# Tuning an antibody against a Prevotellaceae thioesterase superfamily protein

Target sequence: MTDHELKIEYHHSMPIQLRWMDADAFGHVNNTMYFQYYDTAKMDYFRKVCHEITDKYAIVTVHLDANFMHQVYTKDDEVIVRSAITHIGHTSFTFRQELVGKDGEVKCIGETIMVLFDTDKEKTVAFTPEWRVMIERFEGRKL

Starting antibody Fv: VH: EVQLVESGGVLVKPGGSLKLSCAASGFTFSSYFMSWVRQTPEKRLEWVATIWLNGDRTYYTDDVKGRFTVSRDNARNNLFLQMSHLRSEDTGIYYCSRQNDEGALDFWGRGTTLTVSS VL: DIQMTQSPTSLSVSVGETVTITCRISENIDGMLAWYQQKEGKSPQLLVYAASNLADGVPSRFSGSGSGTQYSLKINSLQSEDFGNYYCQHYDLVSGTFGGGTKVEIK

Predicted complex (target, then binder):
């Protein structure tokens, strides 16, 4: 990730309740759980921005990158996931997500490239112009 | 620099078995979908198989279903194609290829030649 | 099954000419089409994906266009290094179907 990518303006956030089963014996949330929190937030993002996409199609991860910066502890009870779509290709799109603690500190930065996929037909799906416009309006910029 | 190097292609009699290998370097192998594509002696290109990031999904062209198995070893950056019940129609150059973010093949190996002949 | 018809089968052209290769597909593929170049003795290389997006490092004299069931690759002011075979492909995350190829050779 570049320094320019770290200056993402986020219009979506979602609180995630931490569960005792998410952590190891020392209270540290397992790093694999961060991706589950991100996925929960992606679904919430689409529910609010363009629910038709996730009503009809799956989103398949084709690339995943994460920077684990600080530990998350279940004693904090809650974290915030901030999410933005930073790029829309023909069939692909990029999420940038930050996991933010109660202290305001970014704990993990994730970047995923996803593709729209029809699981019944087992085929890739292209974005419609309408869906692109809905996402761009929410993000406040061309993608 | 991205490199894909196929190996294992030889002359095999019909009905035989063979395993092709592809060594990947210069990129994070586990982060890319991979495909096998073959080129016939008539220069036609034919998609053979695709494997997703962790090997959880595999797909095959109809001609090879039940005979070919694609697999990957992400720890060693290797892609494999196990072939059995080989036919003369399987003759060709087999390419290891990498998918870009939308499924197009943005890098191809040098190819390894399989000849199936009596 | 998707049927791909690529035309012409071959072209005989001079350096500096403009070349157009066409790919017709039996069903709407929503722009999920790639173009590849294969020079003699070499493996294929990606030129265009998503119908019109140039792959990294591809000269701007190459362009892709089309939608639905018909797509084209155009080479403006063909150079000596552009001779070879060209293939279209309908692709997705699971599979791909290639056209029959077009040989572009020196006149």
């Amino acid at each position: 990730m570049t320094d320019h990518e770290l200056k993402i303006e986020y219009h979506h956030s979602m609180p995630i309740q931490l569960r005792w089963m998410d952590a190891d014996a020392f209270g540290h949330v397992n790093n694999t759980m961060y991706f589950q929190y991100y996925d929960t937030a992606k679904m919430d993002y689409f529910r609010k921005v363009c629910h038709e996409i996730t009503d009809k199609y799956a989103i398949v991860t084709v690339h995943l990158d994460a920077n684990f910066m600080h530990q998350v502890y279940t004693k904090d009870d809650e974290v915030i996931v901030r999410s933005a779509i930073t790029h829309i290709g023909h069939t692909s799109f990029t999420f940038r997500q930050e996991l933010v603690g109660k202290d305001g500190e970014v704990k993990c930065i994730g970047e995923t490239i996803m593709v729209l996929f029809d699981t019944d037909k087992e085929k890739t799906v292209a974005f419609t112009p309408e869906w692109r416009v809905m996402i761009e309006r929410f993000e406040g910029r061309k993608l | 620099e991205v490199q894909l190097v196929e190996s294992g292609g030889v002359l095999v009699k019909p009905g035989g078995s063979l395993k092709l290998s592809c060594a990947a370097s210069g990129f994070t192998f586990s982060s890319y979908f991979m495909s096998w594509v073959r080129q016939t002696p008539e220069k036609r290109l034919e998609w053979v198989a695709t494997i997703w990031l962790n090997g959880d999904r595999t797909y095959y062209t109809d001609d090879v279903k039940g005979r070919f198995t694609v697999s990957r070893d992400n720890a060693r950056n290797n892609l494999f194609l196990q072939m059995s019940h080989l036919r003369s129609e399987d003759t060709g150059i087999y390419y290891c290829s990498r998918q870009n973010d939308e499924g197009a093949l943005d890098f191809w190996g040098r190819g390894t030649t399989l000849t199936v002949s009596s | 099954d998707i049927q791909m018809t690529q035309s012409p089968t071959s072209l005989s052209v001079s350096v500096g000419e403009t070349v157009t290769i066409t790919c017709r597909i039996s069903e709407n593929i929503d722009g999920m089409l790639a173009w590849y170049q294969q020079k003699e003795g070499k493996s294929p290389q990606l030129l265009v994906y998503a119908a019109s997006n140039l792959a990294d490092g591809v000269p701007s004299r190459f362009s892709g266009s089309g939608s639905g069931t018909q797509y084209s690759l155009k080479i403006n002011s063909l150079q000596s290094e552009d001779f070879g075979n060209y293939y279209c492909q309908h692709y997705d995350l699971v599979s791909g179907t290639f056209g029959g190829g077009t040989k572009v050779e020196i006149k």

The target, a thioesterase superfamily protein from Prevotellaceae, offers a site made largely of strands. It includes hydrophobic V60, V62, I113, V115 and F117, polar H63 and T124, and a loop bearing H90 and T91. Numbering is sequential along each chain, and antibody residues are marked heavy-chain or light-chain.

None of these antibodies was made or tested; all structures and binding effects are predictions. Each trial is compared with the working design, the best so far, which is initially the starting antibody.

## Trial 1: heavy-chain Y32T, light-chain D92E/L93E

Problem: What follows from heavy-chain Y32T in CDR-H1 together with light-chain D92E/L93E in CDR-L3?

Solution: Predicted binding is much weaker, and the variant cannot be placed reliably. Heavy-chain Y32 lay against target H63, and light-chain L93 against target V60, V62 and V115. A charge among those valines is plausibly costly, but no swap is tested separately.

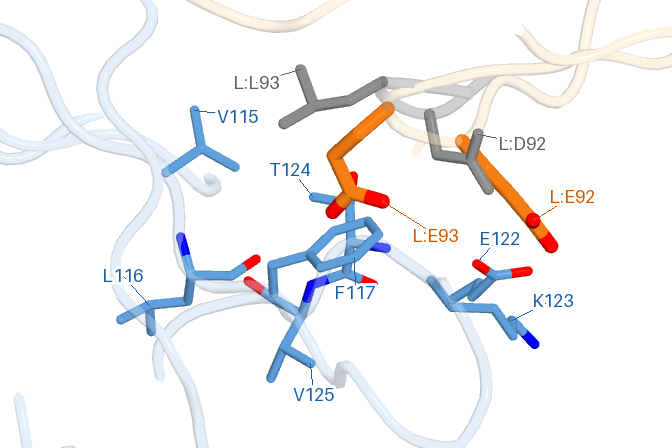
Light-chain D92E/L93E is overlaid on the earlier pose near target V115, F117 and T124, with old side chains gray, new ones orange and target residues blue. In every panel, a dashed line is a polar contact in that particular model; the discussion ignores those that don't recur across predictions.

## Trial 2: heavy-chain Y32N

Problem: What does heavy-chain Y32N do alone?

Solution: Predicted binding hardly changes. Asparagine only grazes target V62 and H63, but heavy-chain S31 now rests on H63 and heavy-chain L53 on V62, perhaps making up for the lost ring. The working design keeps tyrosine.

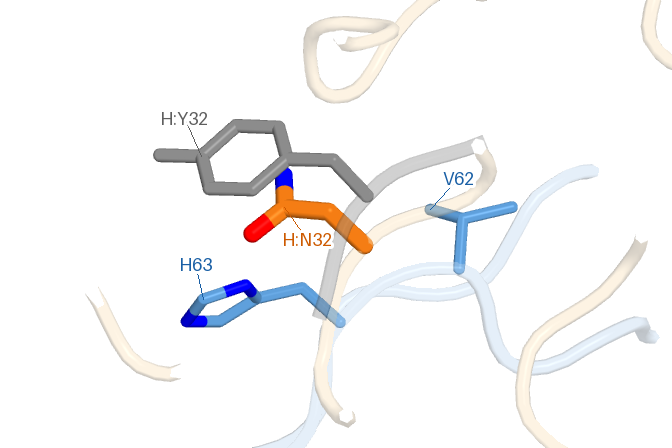
Heavy-chain Y32N is shown with target V62 and H63.

## Trial 3: light-chain E27Y

Problem: How does light-chain E27Y, in CDR-L1, fare?

Solution: It makes predicted binding much weaker. The glutamate had no steady contact with the target, and the variant has no dependable pose, so contacts do not explain the loss.

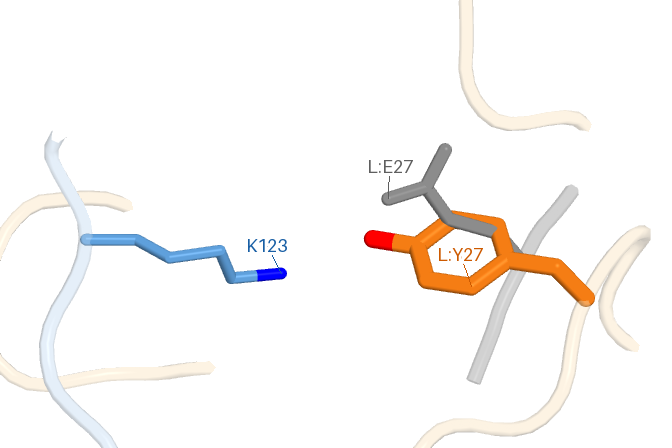
Light-chain E27Y is shown with target K123.

## Trial 4: light-chain M32D/D92N/L93H

Problem: What comes of the polar replacements in light-chain M32D/D92N/L93H?

Solution: Predicted binding stays about level. Light-chain M32 lay against target T91 and T124, whereas aspartate hydrogen-bonds to H90 and T91. Light-chain N92 and H93 both hydrogen-bond to target T124, but position 93 gives up V60 and V115, and heavy-chain E102 loses some contact with T91 and S92. Gains and losses seem to cancel, and the swaps are not kept.

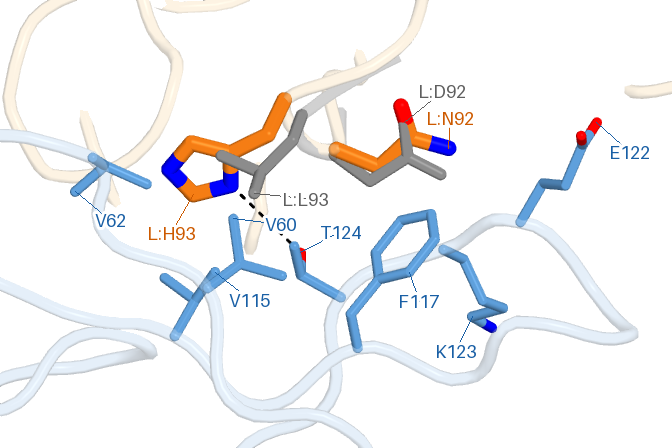
Light-chain D92N/L93H is shown with target V60, V62, V115 and T124.

## Trial 5: heavy-chain W52F, light-chain D92E/G96S

Problem: What if heavy-chain W52F, in CDR-H2, accompanies light-chain D92E/G96S?

Solution: Predicted binding becomes far weaker, with no trustworthy pose. Heavy-chain W52 covered target V60 and F117, while light-chain D92 only brushed the target and G96 had no steady contact. D92E also appeared in trial 1, which makes it a suspect without isolating it.

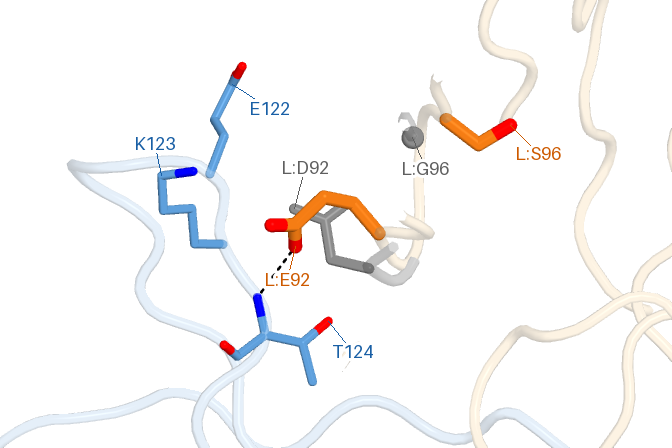
Light-chain D92E/G96S is shown with target E122, K123 and T124.

## Trial 6: light-chain M32Y

Problem: What is the effect of an aromatic ring from light-chain M32Y?

Solution: Much weaker binding is predicted, and no convincing pose emerges. Flexible methionine fitted against target T91 and T124, where a broad, rigid ring may lack room.

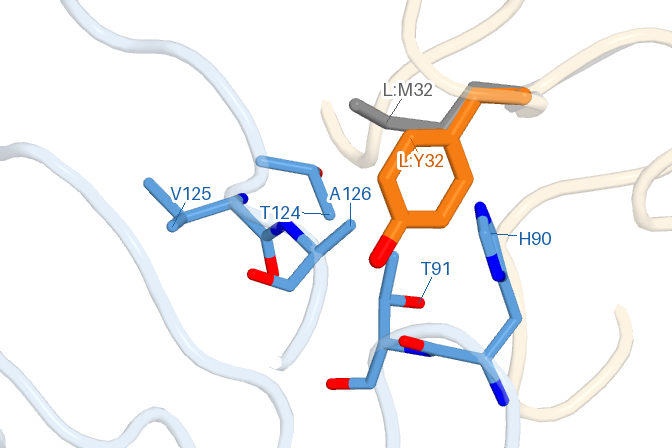
Light-chain M32Y is overlaid on the earlier pose near target H90, T91 and T124.

## Trial 7: heavy-chain E102P

Problem: What happens with heavy-chain E102P in CDR-H3?

Solution: Predicted binding is far weaker, and the pose is uncertain. Glutamate hydrogen-bonded to the backbone of target H90, T91 and S92 and to the latter two side chains. Proline's side chain cannot make these bonds and may also distort the antibody loop.

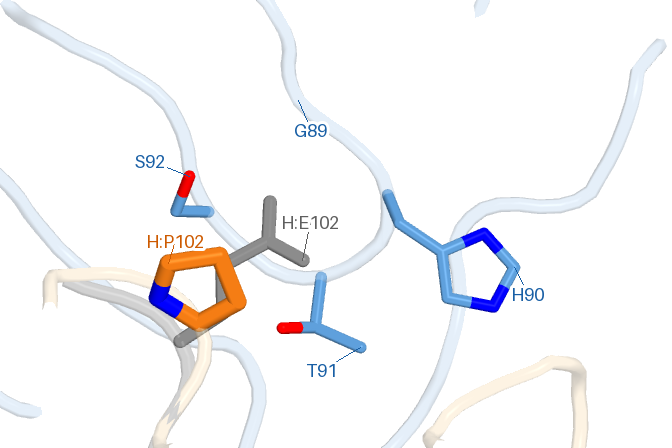
Heavy-chain E102P is overlaid on the earlier pose near target H90, T91 and S92.

## Trial 8: light-chain M32V

Problem: How does the shorter, branched side chain of light-chain M32V compare?

Solution: Predicted binding is about the same. Valine only skims target H90, T91 and T124. Heavy-chain F33 gains contact with target V60, and light-chain L93 trades its backbone hydrogen bond to T124 for packing. Methionine stays, though this position appears to accept smaller residues more readily than tyrosine.

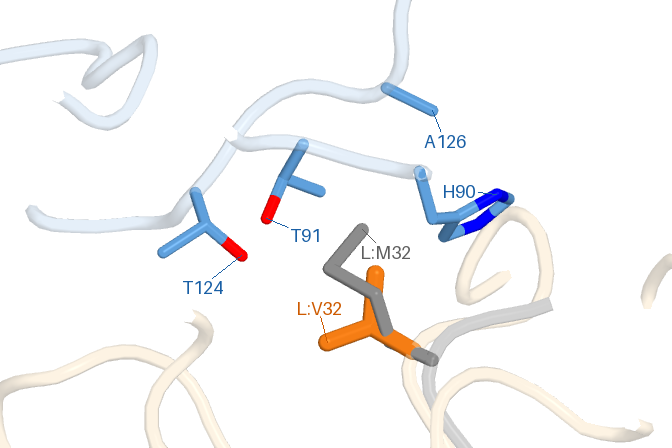
Light-chain M32V is shown with target H90, T91 and T124.

## Trial 9: heavy-chain S31D/E102T, light-chain D30R

Problem: What results from heavy-chain S31D/E102T plus light-chain D30R?

Solution: The set gives much weaker predicted binding and no reliable pose. Heavy-chain S31 was marginal to the interface, and light-chain D30 bonded to target H90 through its backbone. Threonine may be too short to replace heavy-chain E102's bonds to the H90 loop, though either charge swap could contribute.

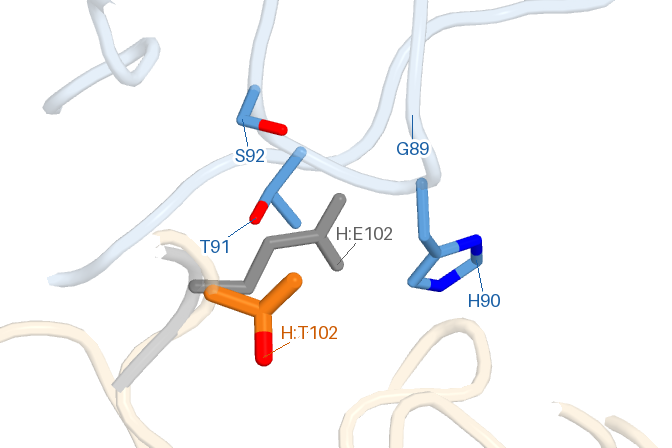
Heavy-chain E102T is overlaid on the earlier pose near target H90, T91 and S92.

## Trial 10: heavy-chain S31R/D101N, light-chain D30L

Problem: Where does heavy-chain S31R/D101N with light-chain D30L leave the design?

Solution: Predicted binding ends up far weaker. Yet heavy-chain R31 gains a salt bridge to target D65 and a hydrogen bond to L64's backbone. Heavy-chain N101 still touches target I113, and light-chain L30 retains the backbone bond to H90. Heavy-chain E102 loses its bond to target S92's backbone, but the contacts scarcely explain so large a drop.

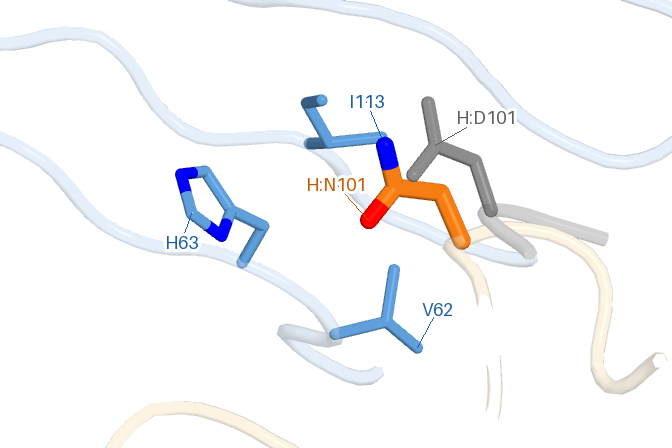
Heavy-chain D101N is shown with target V62, H63 and I113.

## Trial 11: heavy-chain F33L/W52M, light-chain L93W

Problem: What follows when heavy-chain F33L/W52M removes two aromatic residues and light-chain L93W adds one?

Solution: Predicted binding is stronger, and this becomes the working design. Heavy-chain L33 keeps target V62, while M52 keeps V60 but leaves F117. Light-chain W93 spreads across target V62, V115 and T124.

The pose shifts: heavy-chain S31 forms a backbone-to-backbone hydrogen bond with target L64, heavy-chain L53 meets V62 and H63, and heavy-chain E102 loses contacts with H90 and T91. Redistributed bulk may suit the valine-rich surface, but the credit belongs to the set.

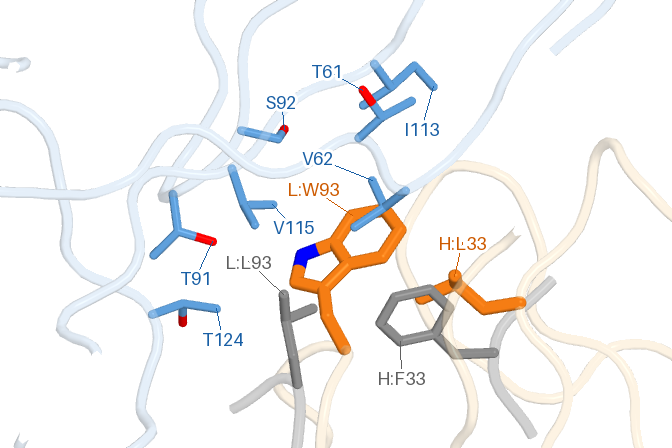
Light-chain L93W and heavy-chain F33L are shown with target V62, V115 and T124.

## Trial 12: light-chain D92Y

Problem: What does light-chain D92Y do next to the new tryptophan?

Solution: Predicted binding turns much weaker, without a credible pose. Aspartate only brushed target T124. Since asparagine was tolerated within trial 4, tyrosine's bulk is a likelier cause than the lost charge.

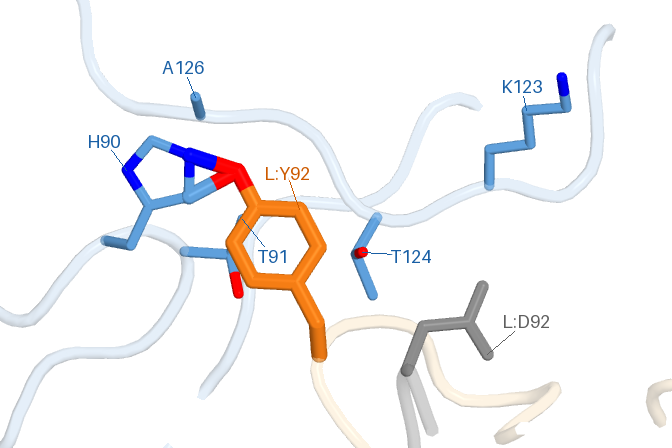
Light-chain D92Y is shown with target H90, T91, K123 and T124.

## Trial 13: heavy-chain D101L, light-chain D92Y/W93L

Problem: How does heavy-chain D101L fare with light-chain D92Y/W93L?

Solution: Far weaker binding is predicted, and the variant has no settled pose. Heavy-chain D101 only grazed target I113, while light-chain W93 covered V62, V115 and T124. D92Y was damaging alone, so little can be concluded about either leucine.

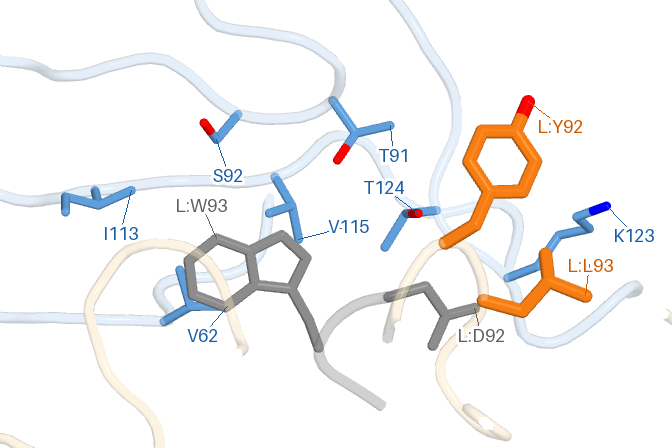
Light-chain D92Y/W93L is overlaid on the earlier pose near target V62, V115 and T124.

## Trial 14: heavy-chain D101R

Problem: What does reversing the charge with heavy-chain D101R bring?

Solution: The swap yields stronger predicted binding and joins the working design. Where aspartate just reached target I113, arginine lies along I113 and H63, hydrogen-bonds to H63 and forms salt bridges with D65 and E111. Its length and positive charge likely suit this acidic patch, which aspartate would tend to repel.

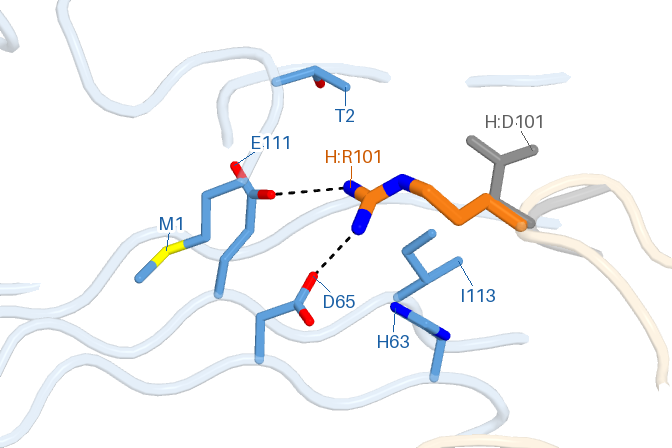
Heavy-chain D101R is shown with target H63, D65, E111 and I113.

## Trial 15: heavy-chain S31N

Problem: What is the effect of heavy-chain S31N?

Solution: Predicted binding is essentially unchanged, so serine stays. Asparagine preserves the hydrogen bonds to target H63 and L64 and adds packing against L64. Heavy-chain M52 also reaches target V62, and light-chain M32 reaches H90, without evident benefit.

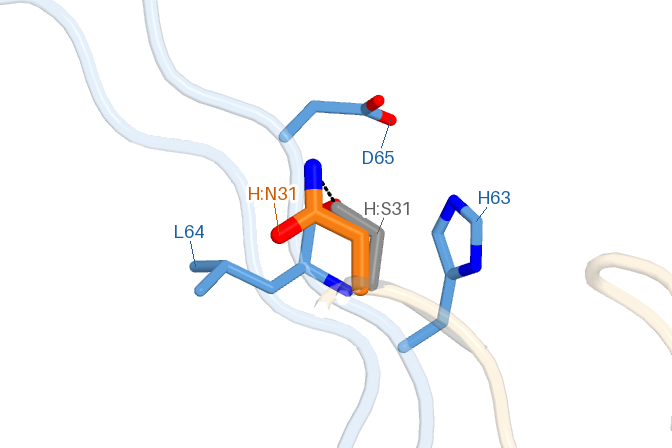
Heavy-chain S31N is shown with target H63, L64 and D65.

## Trial 16: light-chain W93T

Problem: What happens with light-chain W93T alone?

Solution: Predicted binding is much weaker. Threonine barely reaches target V62, V115 and T124, all of which tryptophan covered, and heavy-chain R57 loses contact with target V60. This surface appears to need a larger side chain.

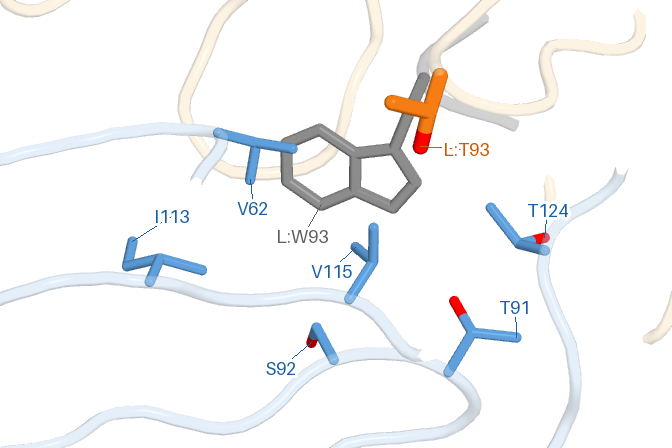
Light-chain W93T is shown with target V62, V115 and T124.

## Trial 17: heavy-chain S31Y

Problem: How does heavy-chain S31Y compare with the working design?

Solution: Stronger binding is predicted, and the swap is kept. Tyrosine gives up serine's side-chain hydrogen bond to target L64, retains the backbone bonds to H63 and L64, and lies against L64 and D65. The broader contact probably outweighs the lost bond.

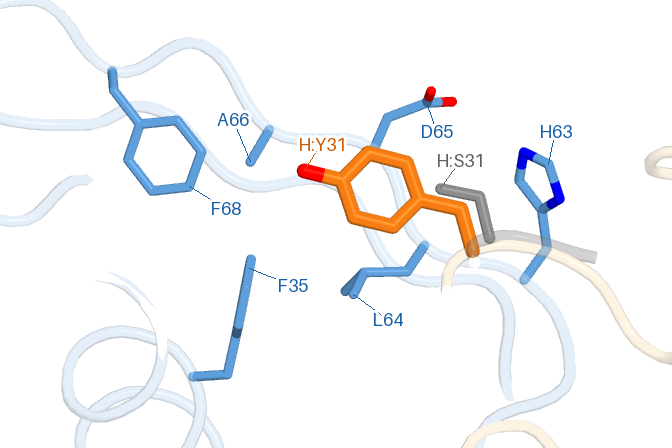
Heavy-chain S31Y is shown with target H63, L64, D65, A66 and F68.

## The resulting design

The best design carries heavy-chain S31Y/F33L/W52M/D101R and light-chain L93W. Its predicted binding is far stronger than the starting antibody's, and its interface is modelled with confidence.

Final antibody Fv: VH: EVQLVESGGVLVKPGGSLKLSCAASGFTFSYYLMSWVRQTPEKRLEWVATIMLNGDRTYYTDDVKGRFTVSRDNARNNLFLQMSHLRSEDTGIYYCSRQNREGALDFWGRGTTLTVSS VL: DIQMTQSPTSLSVSVGETVTITCRISENIDGMLAWYQQKEGKSPQLLVYAASNLADGVPSRFSGSGSGTQYSLKINSLQSEDFGNYYCQHYDWVSGTFGGGTKVEIK

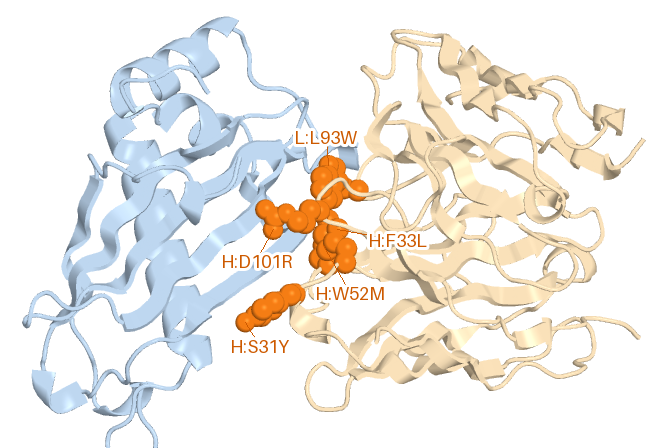
The final complex shows the target in pale blue, the antibody in pale orange and the side chains that differ from the start as orange spheres.

## What this target wants

The predictions favor hydrophobic cover across the strands. Light-chain W93 supplies a large side chain over target V62 and V115, supported by heavy-chain L33 and L53 at V62 and heavy-chain M52 and R57 at V60. Heavy-chain Y59 and light-chain V94 cover target F117.

Near target D65 and E111, they favor a long, positive side chain at heavy-chain 101. At heavy-chain 31 they favor tyrosine, whose backbone pairs with target L64. Small polar residues, light-chain D30 and D92, provide hydrogen bonds to target H90 and T124.

The predictions argue against threonine at light-chain 93, tyrosine at light-chain 27, 32 or 92, and proline at heavy-chain 102. The proline was tried only before the pose shifted, and E102 is not among the final design's main contacts. Swaps that fared poorly only in combination remain individually unresolved.